User: The target is holo-[acyl-carrier-protein] synthase from unclassified Gammaproteobacteria.

Target sequence: MIYGIGSDIVKISRIKKIFDIYSDNFAIRILLKEELIKFYESNNKVRFLAMRFAAKEAIVKAMGTGLSKGIWLKDIGIDQDDKGKPFVIFSDKGMKIKESLGIGSSYISLSDDDGLVVAFSVLMSLGKR

Starting nanobody, numbered sequentially along the chain: QVQLVESGGGLVQAGGSLRLSCAASESLSGFDVVGWFRQAPGPEREFVATITWSDGIAYYRNSVKGRFTISRDNAKNTVYLQMNNMKPEDTAVYYCAAIGPLDIRPLDPRIYWGQGTQVTVSS

Here is the predicted structure of the unmutated complex.
């Protein structure tokens, strides 16, 4: 059963303006430590951040809690498998909150075109009859 | 509310130098970033140089690296932009900005702008 869905659209140019101002401090505010490693290696840091910001926002919307229920963007992360398919990861705190809400499998899809990033998330309920 | 007053703008010949100053009406310690932006004829203000207020680390637009230097005087609540080897493409209105802690929801930093000072580089 679907727990929730969420979507977000991000202008890459808006992320560029933020990154021009705050540089690495923006990345540190929103990325998990595992994501920061990949951020520092990225050849296109602004696009990296835009993709991650859109994905995290979509997932938070799908959780239905906003940031006020104790989960922050740096508690939700995106990693990639061997084929480059994105999947959701959580901090220890994020995982505890996900489980307390009864959320099971977490799915994310991303696309970008013409300076925009779109993210979609589907969160499944833990199996309950 | 912080007020920012720019000074030091004017006319300069290509290859010349100008020093801009921005004096704040109150302590800048409550702000994350202070810096300079500019607007030539066109749609948007562009980033020139910023300084992180707590540690003094500076960041520059690529086109001004090596020519411009941002600096600060914490005691005077003042930030400076030293502009050397100026080029006609540096002609713009230069704005000082004080920028608060980043607000993630919505993603919208609180920016306080000065009134701007005209810089004109003649060939």

Reply: All structures and binding effects here are predictions; none come from measurements.

User: Is binding impaired by I99V, G100I, P101I and D103N together in the binder's CDR3?

Reply: Yes, it is predicted to be severely impaired. In the parent, the best design so far, I99 rests against target I21 and Y22, and the G100 backbone hydrogen-bonds to Y22. P101 only grazes Y22, and D103 has no steady partner. The variant cannot be placed reliably. Branched side chains may distort this stretch, but no mutation can be singled out.

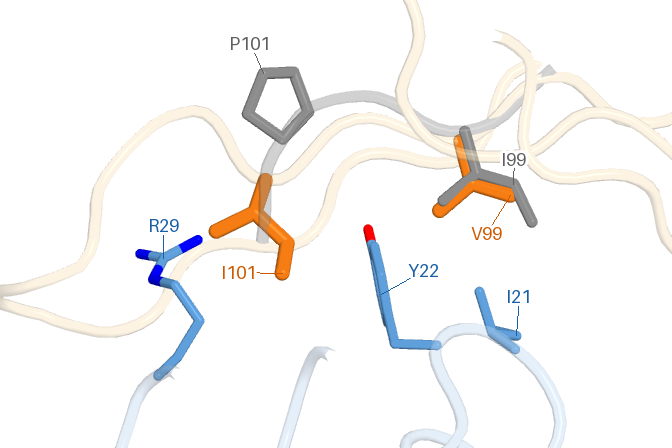
P101I and I99V laid onto the parent's pose near target I21, Y22 and R29, with old side chains gray, new ones orange and target residues blue. Here and below, any dashes link polar atoms that lie close in one sampled model; the description keeps to bonds found in a majority of the models.

User: Is binding enhanced by the I99F, P101A, L102R and P106G variant?

Reply: No, predicted binding is greatly diminished, with no dependable pose. The parent's L102 lies against target I18, Y22 and F26, and its backbone bonds to R29. Arginine would bring charge to that greasy patch, though I99F also adds bulk and two prolines that stiffen CDR3 are removed.

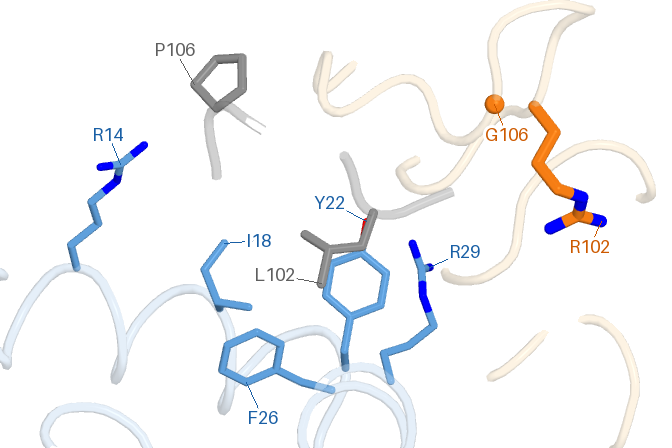
L102R and P106G laid onto the parent's pose near target I18, Y22, F26 and R29.

User: Does P106S alone make the binder stick better?

Reply: No, predicted binding stays roughly where it was. P106 has no steady target contact, while serine makes a backbone hydrogen bond to target R14. The new bond brings no clear benefit, and the parent stays.

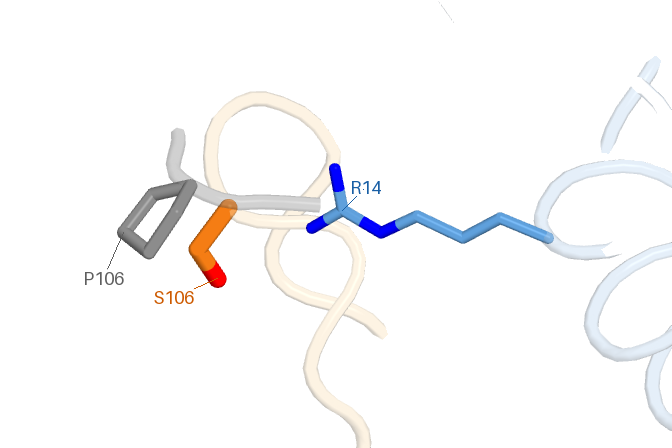
P106S beside target R14.

User: For G100D, I104Q, L107I and P109R together, which way does binding move?

Reply: Sharply downward in the prediction, and no trustworthy pose emerges. In the parent, I104 touches target F26, R29 and L73, L107 touches I18, F26 and F53, and P109 touches I18 and Y22. The step adds polar groups to a largely hydrophobic face and reshapes L107, which plausibly spoils the fit.

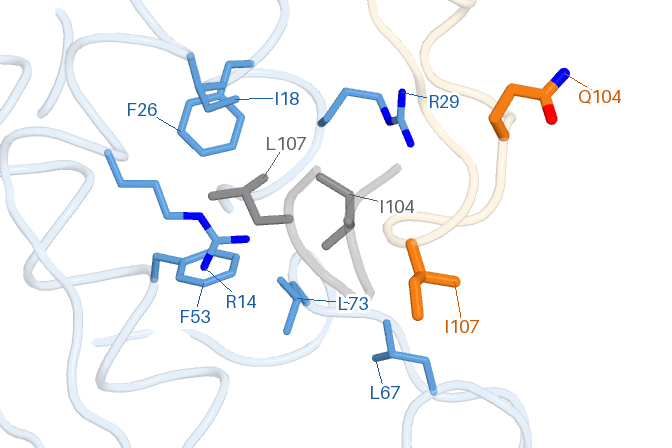
L107I and I104Q laid onto the parent's pose near target I18, F26, F53 and L73.

User: Do Y59S, L102Y, P106Q and D108Y make this a weaker binder?

Reply: Yes, it is predicted to be much weaker, and its placement is uncertain. Y59 in CDR2 gives up the ring that meets target S23, and tyrosine may crowd L102's site against I18, Y22 and F26. Neither P106 nor D108 has a steady contact in the parent, but either could shape the loop.

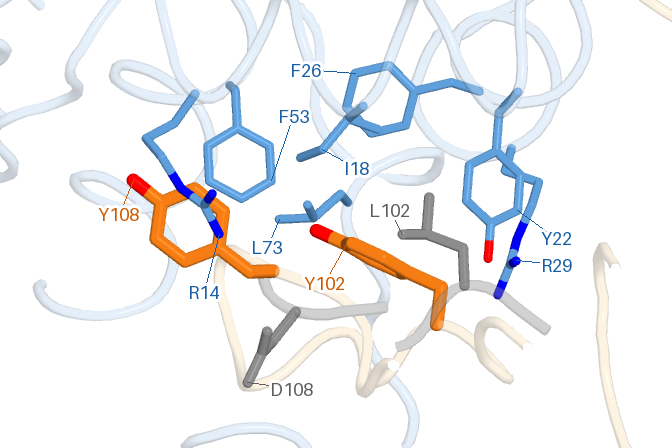
L102Y and D108Y near target R14, I18, Y22 and F26.

User: Is binding impaired by V33N, P101H, L107F and I111L?

Reply: Yes, heavily, according to the prediction, which finds no convincing pose. V33 in CDR1 offers a nonpolar surface to target I21 and Y22, and asparagine makes it polar. Phenylalanine may overfill the L107 site by target F26 and F53. The other two positions make only glancing contact, and the individual effects remain unresolved.

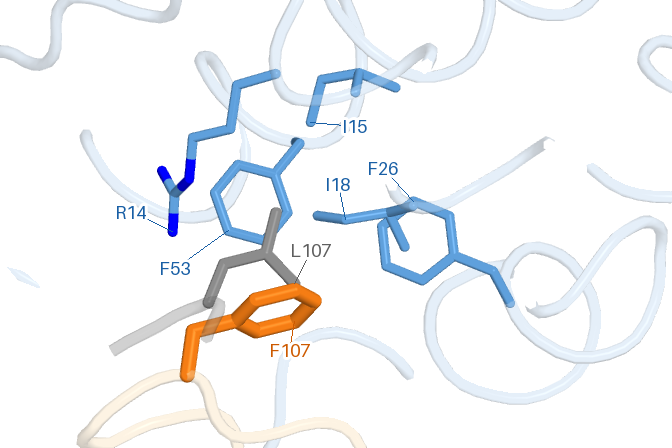
L107F near target I18, F26 and F53.

User: Is binding enhanced by P106G on its own?

Reply: No, it is predicted to fall steeply, with no reliable pose. P106 has no steady target contact to lose, and serine is tolerated there, so glycine's extra flexibility may unsettle the neighboring binder residues R105 and L107. This mutation could by itself account for the second step's result.

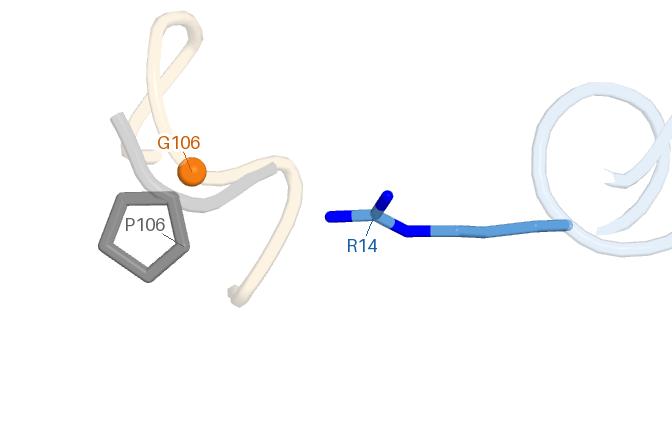
P106G beside target R14.

User: Does P109L make the binder stick better?

Reply: Yes, it improves predicted binding. Proline touches target I18 and Y22, whereas leucine lies along K17, I18 and I21, and its longer nonpolar side chain probably covers that helix better. Binder D32 gains a hydrogen bond to Y22, although framework F37 and F47 lose their contacts. This variant becomes the parent.

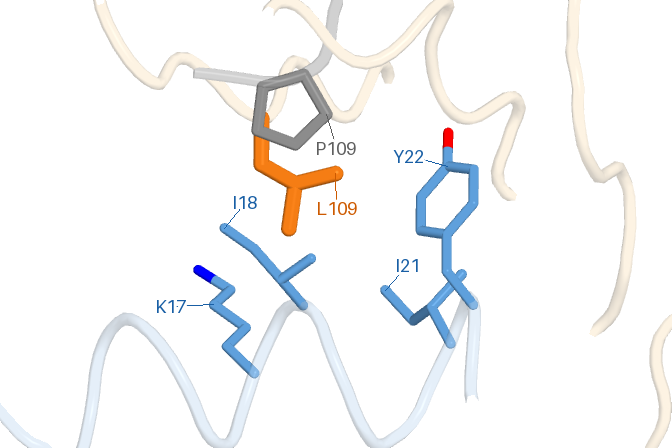
P109L with target K17, I18, I21 and Y22.

User: For D32E with G100T, what is the direction of any change?

Reply: Downward: predicted binding deteriorates. Residue 32 in CDR1 trades its hydrogen bond to target Y22 for a salt bridge with R29, and T100 makes a backbone bond to Y22, which glycine only brushes in this parent. Binder L109 loses target I18, so the new polar links may cost hydrophobic fit.

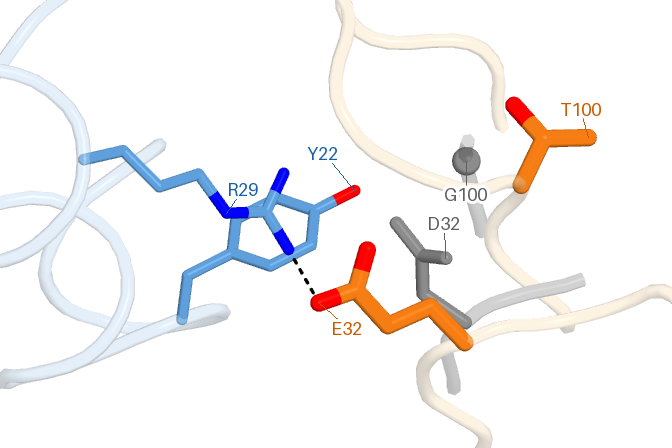
D32E and G100T with target Y22 and R29.

User: Do I99L, L102G, I104T and L109R make this a weaker binder?

Reply: Yes, far weaker in the prediction, without a credible pose. Glycine removes the side chain meeting target I18, Y22 and F26, and threonine offers less to F26, I30 and L73. Arginine puts a positive charge near target K17. Any of these, or the reshaping at 99, could contribute.

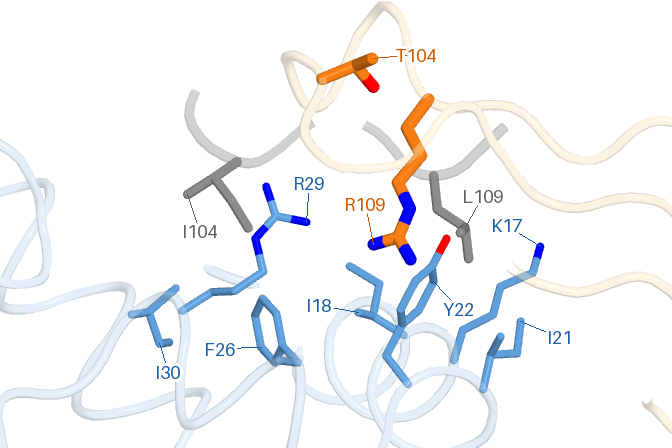
L109R and I104T laid onto the parent's pose near target K17, I18, I21 and F26.

User: Is binding impaired by I111Y, late in CDR3?

Reply: Yes, the predicted loss is large. Tyrosine settles against target I21, which isoleucine only skims, and binder V33, F37 and F47 regain contacts. Binder L102 loses its backbone bond to target R29, but the contacts hardly explain so big a drop.

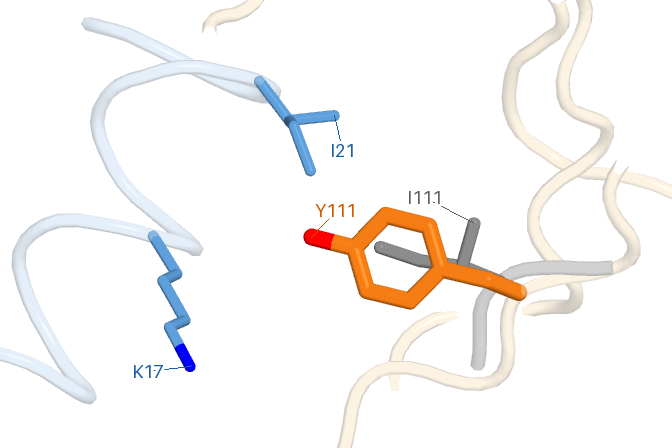
I111Y with target K17 and I21.

User: Is binding enhanced by the P101M variant?

Reply: No, it is predicted to be diminished. Methionine, like proline, merely brushes target Y22. Binder D32 gains a salt bridge with target R29, but L102 and I104 lose their hold on R29, and L109 leaves K17. The loop seems to be disturbed without gaining a new anchor.

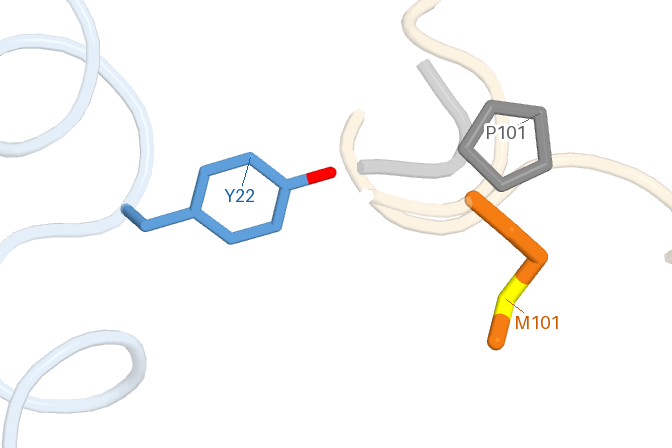
P101M beside target Y22.

User: Do D55G, G100N, P101M and I111Y together make the binder stick better?

Reply: Yes, predicted binding improves, and this becomes the parent. The pose shifts: M101 now lies against target Y22, F26 and R29, with backbone bonds to Y22 and R29, while binder L102 leaves I18. Residue 55 in CDR2 stays out of steady contact, and N100 and Y111 touch only lightly. P101M and I111Y are each unfavorable alone, so the gain appears to depend on context, perhaps a loop arrangement that lets methionine reach in.

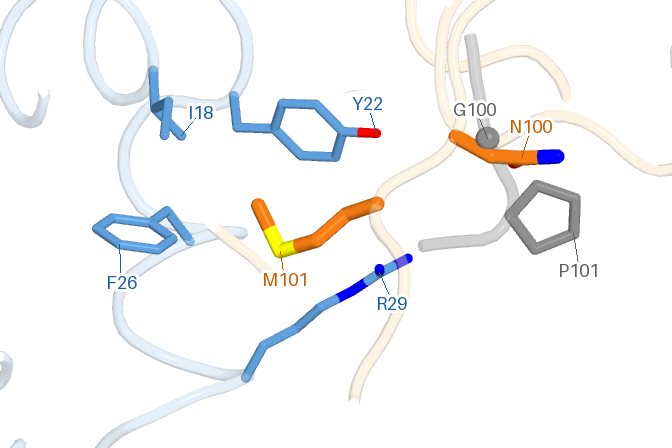
P101M and G100N with target Y22, F26 and R29, the old binder laid onto the new pose.

User: For M101W, which way does binding go?

Reply: Steeply downward, by prediction. Tryptophan still meets target Y22, F26 and R29 and adds I18, but both backbone hydrogen bonds disappear. The rigid ring probably holds the main chain out of position, despite touching more of the target.

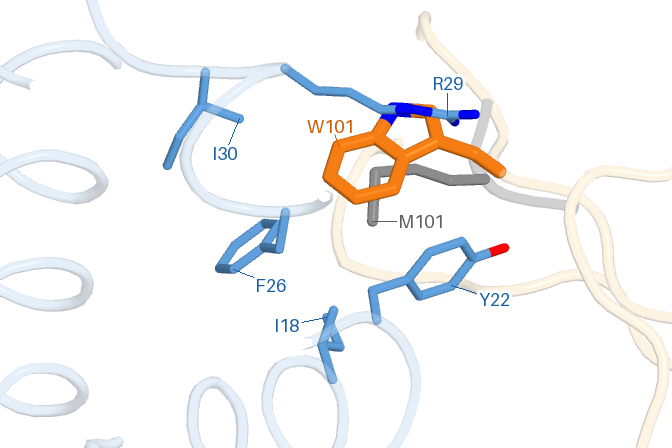
M101W with target I18, Y22, F26 and R29.

User: Does L107D make this a weaker binder?

Reply: Yes, it is expected to be much weaker. Leucine nestles among target R14, I15, I18, F26 and F53. Aspartate forms a salt bridge and a backbone bond with R14 but keeps only F53 of the hydrophobic partners, and binder D108 loses its own bridge to R14. A charge pair seems a poor exchange for filling this pocket.

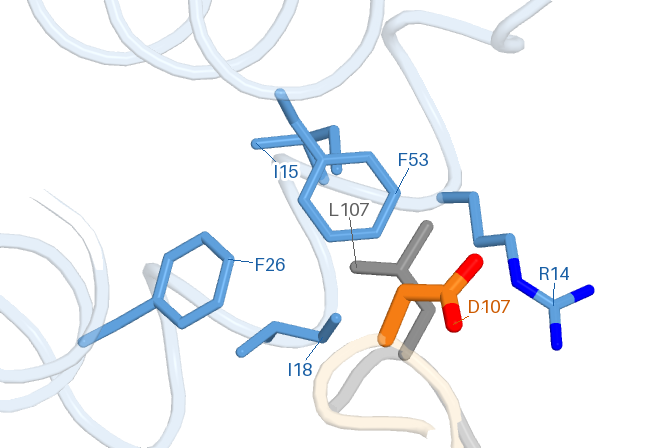
L107D with target R14, I15, I18, F26 and F53.

User: Is binding impaired by M101L?

Reply: Yes, strongly, in the prediction. Leucine keeps the contacts with target Y22, F26 and R29 and the backbone bond to Y22. The bond to R29 goes, as does binder D108's bridge to target R14, while binder R105 gains one to E57. These modest changes don't account for the size of the loss; methionine's slim, flexible chain may simply fit best.

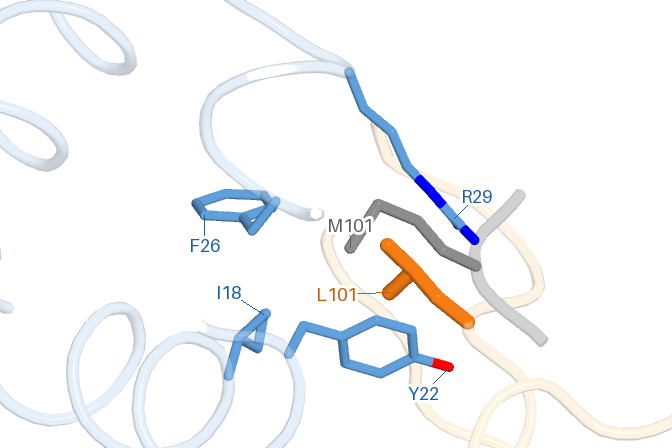
M101L with target Y22, F26 and R29.

User: Is binding enhanced by P106R with D108E?

Reply: Yes, predicted binding is enhanced, making this the new parent. Residue 106 swaps contact with target F53 for a backbone bond to R14, and residue 108 gives up its salt bridge with R14. Binder I104 reaches target I30 and R105 pairs with E57, while M101 lets go of R29. The loop may sit better overall, but neither mutation can take the credit alone.

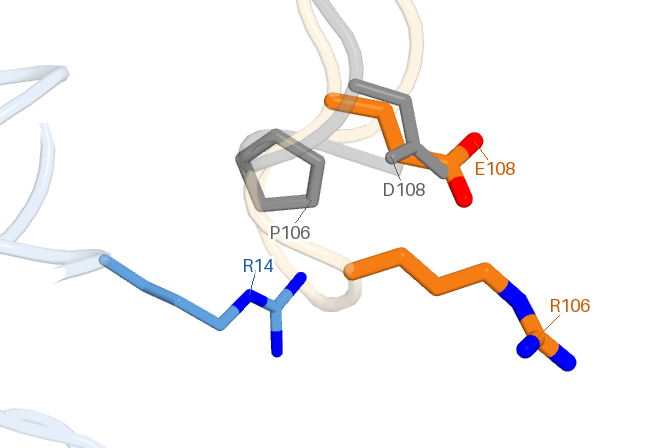
P106R and D108E with target R14, the old binder laid onto the new pose.

User: Do M101P, R106P, R110E and Y111K make the binder stick better?

Reply: No, they make predicted binding far worse. Proline at 101 loses target F26 and the backbone bond to Y22, and proline at 106 loses the bond to R14. K111 only skims target I21, where tyrosine makes firm contact, and residue 110 has no steady partner either way. Binder L107 also loses target R14 and I15, suggesting that several anchors loosen together.

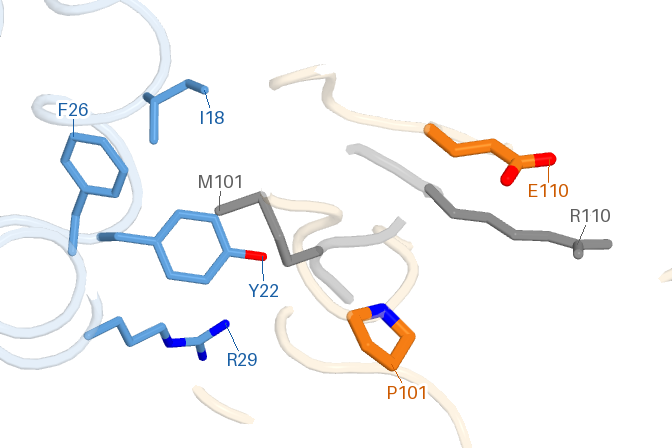
M101P and R110E near target I18, Y22, F26 and R29.

User: Which design is best overall, and what does this target want?

Reply: The best carries D55G, G100N, P101M, P106R, D108E, P109L and I111Y. It is predicted to bind far better than the start, with a confidently modelled interface.

Final sequence: QVQLVESGGGLVQAGGSLRLSCAASESLSGFDVVGWFRQAPGPEREFVATITWSGGIAYYRNSVKGRFTISRDNAKNTVYLQMNNMKPEDTAVYYCAAINMLDIRRLELRYYWGQGTQVTVSS

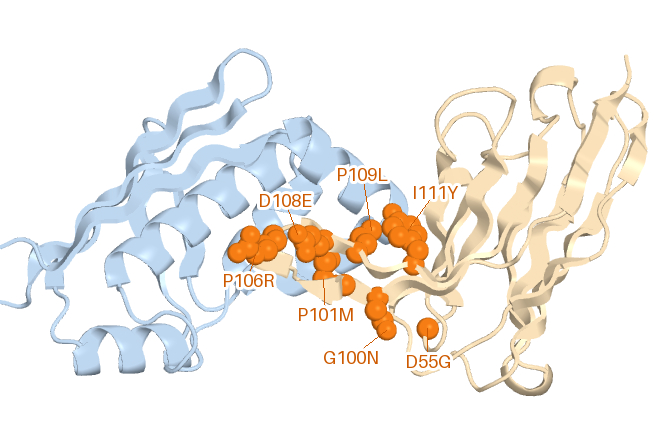
The final complex, with the target pale blue, the binder pale orange and side chains that differ from the start as orange spheres.

The predictions favor nonpolar CDR3 side chains across the target's helical face: L107 among I15, I18, F26 and F53, I104 against F26, I30 and L73, and L109 by I18 and Y22. In the final pose, position 101 favors methionine against Y22 and F26, over leucine or tryptophan. Binder V33, Y59 and I99 also surround target Y22, while F37, F47, T50 and Y111 cover I21.

Polar links complement this core: binder D32 with target Y22 and R29, R105 with E57, and backbone bonds from M101 to Y22 and R106 to R14. The predictions argue against aspartate at 107, glycine at 106, and trading hydrophobic fit for a salt bridge. They also caution against judging a mutation outside its context, since methionine at 101 and tyrosine at 111 are favorable only as part of a combination.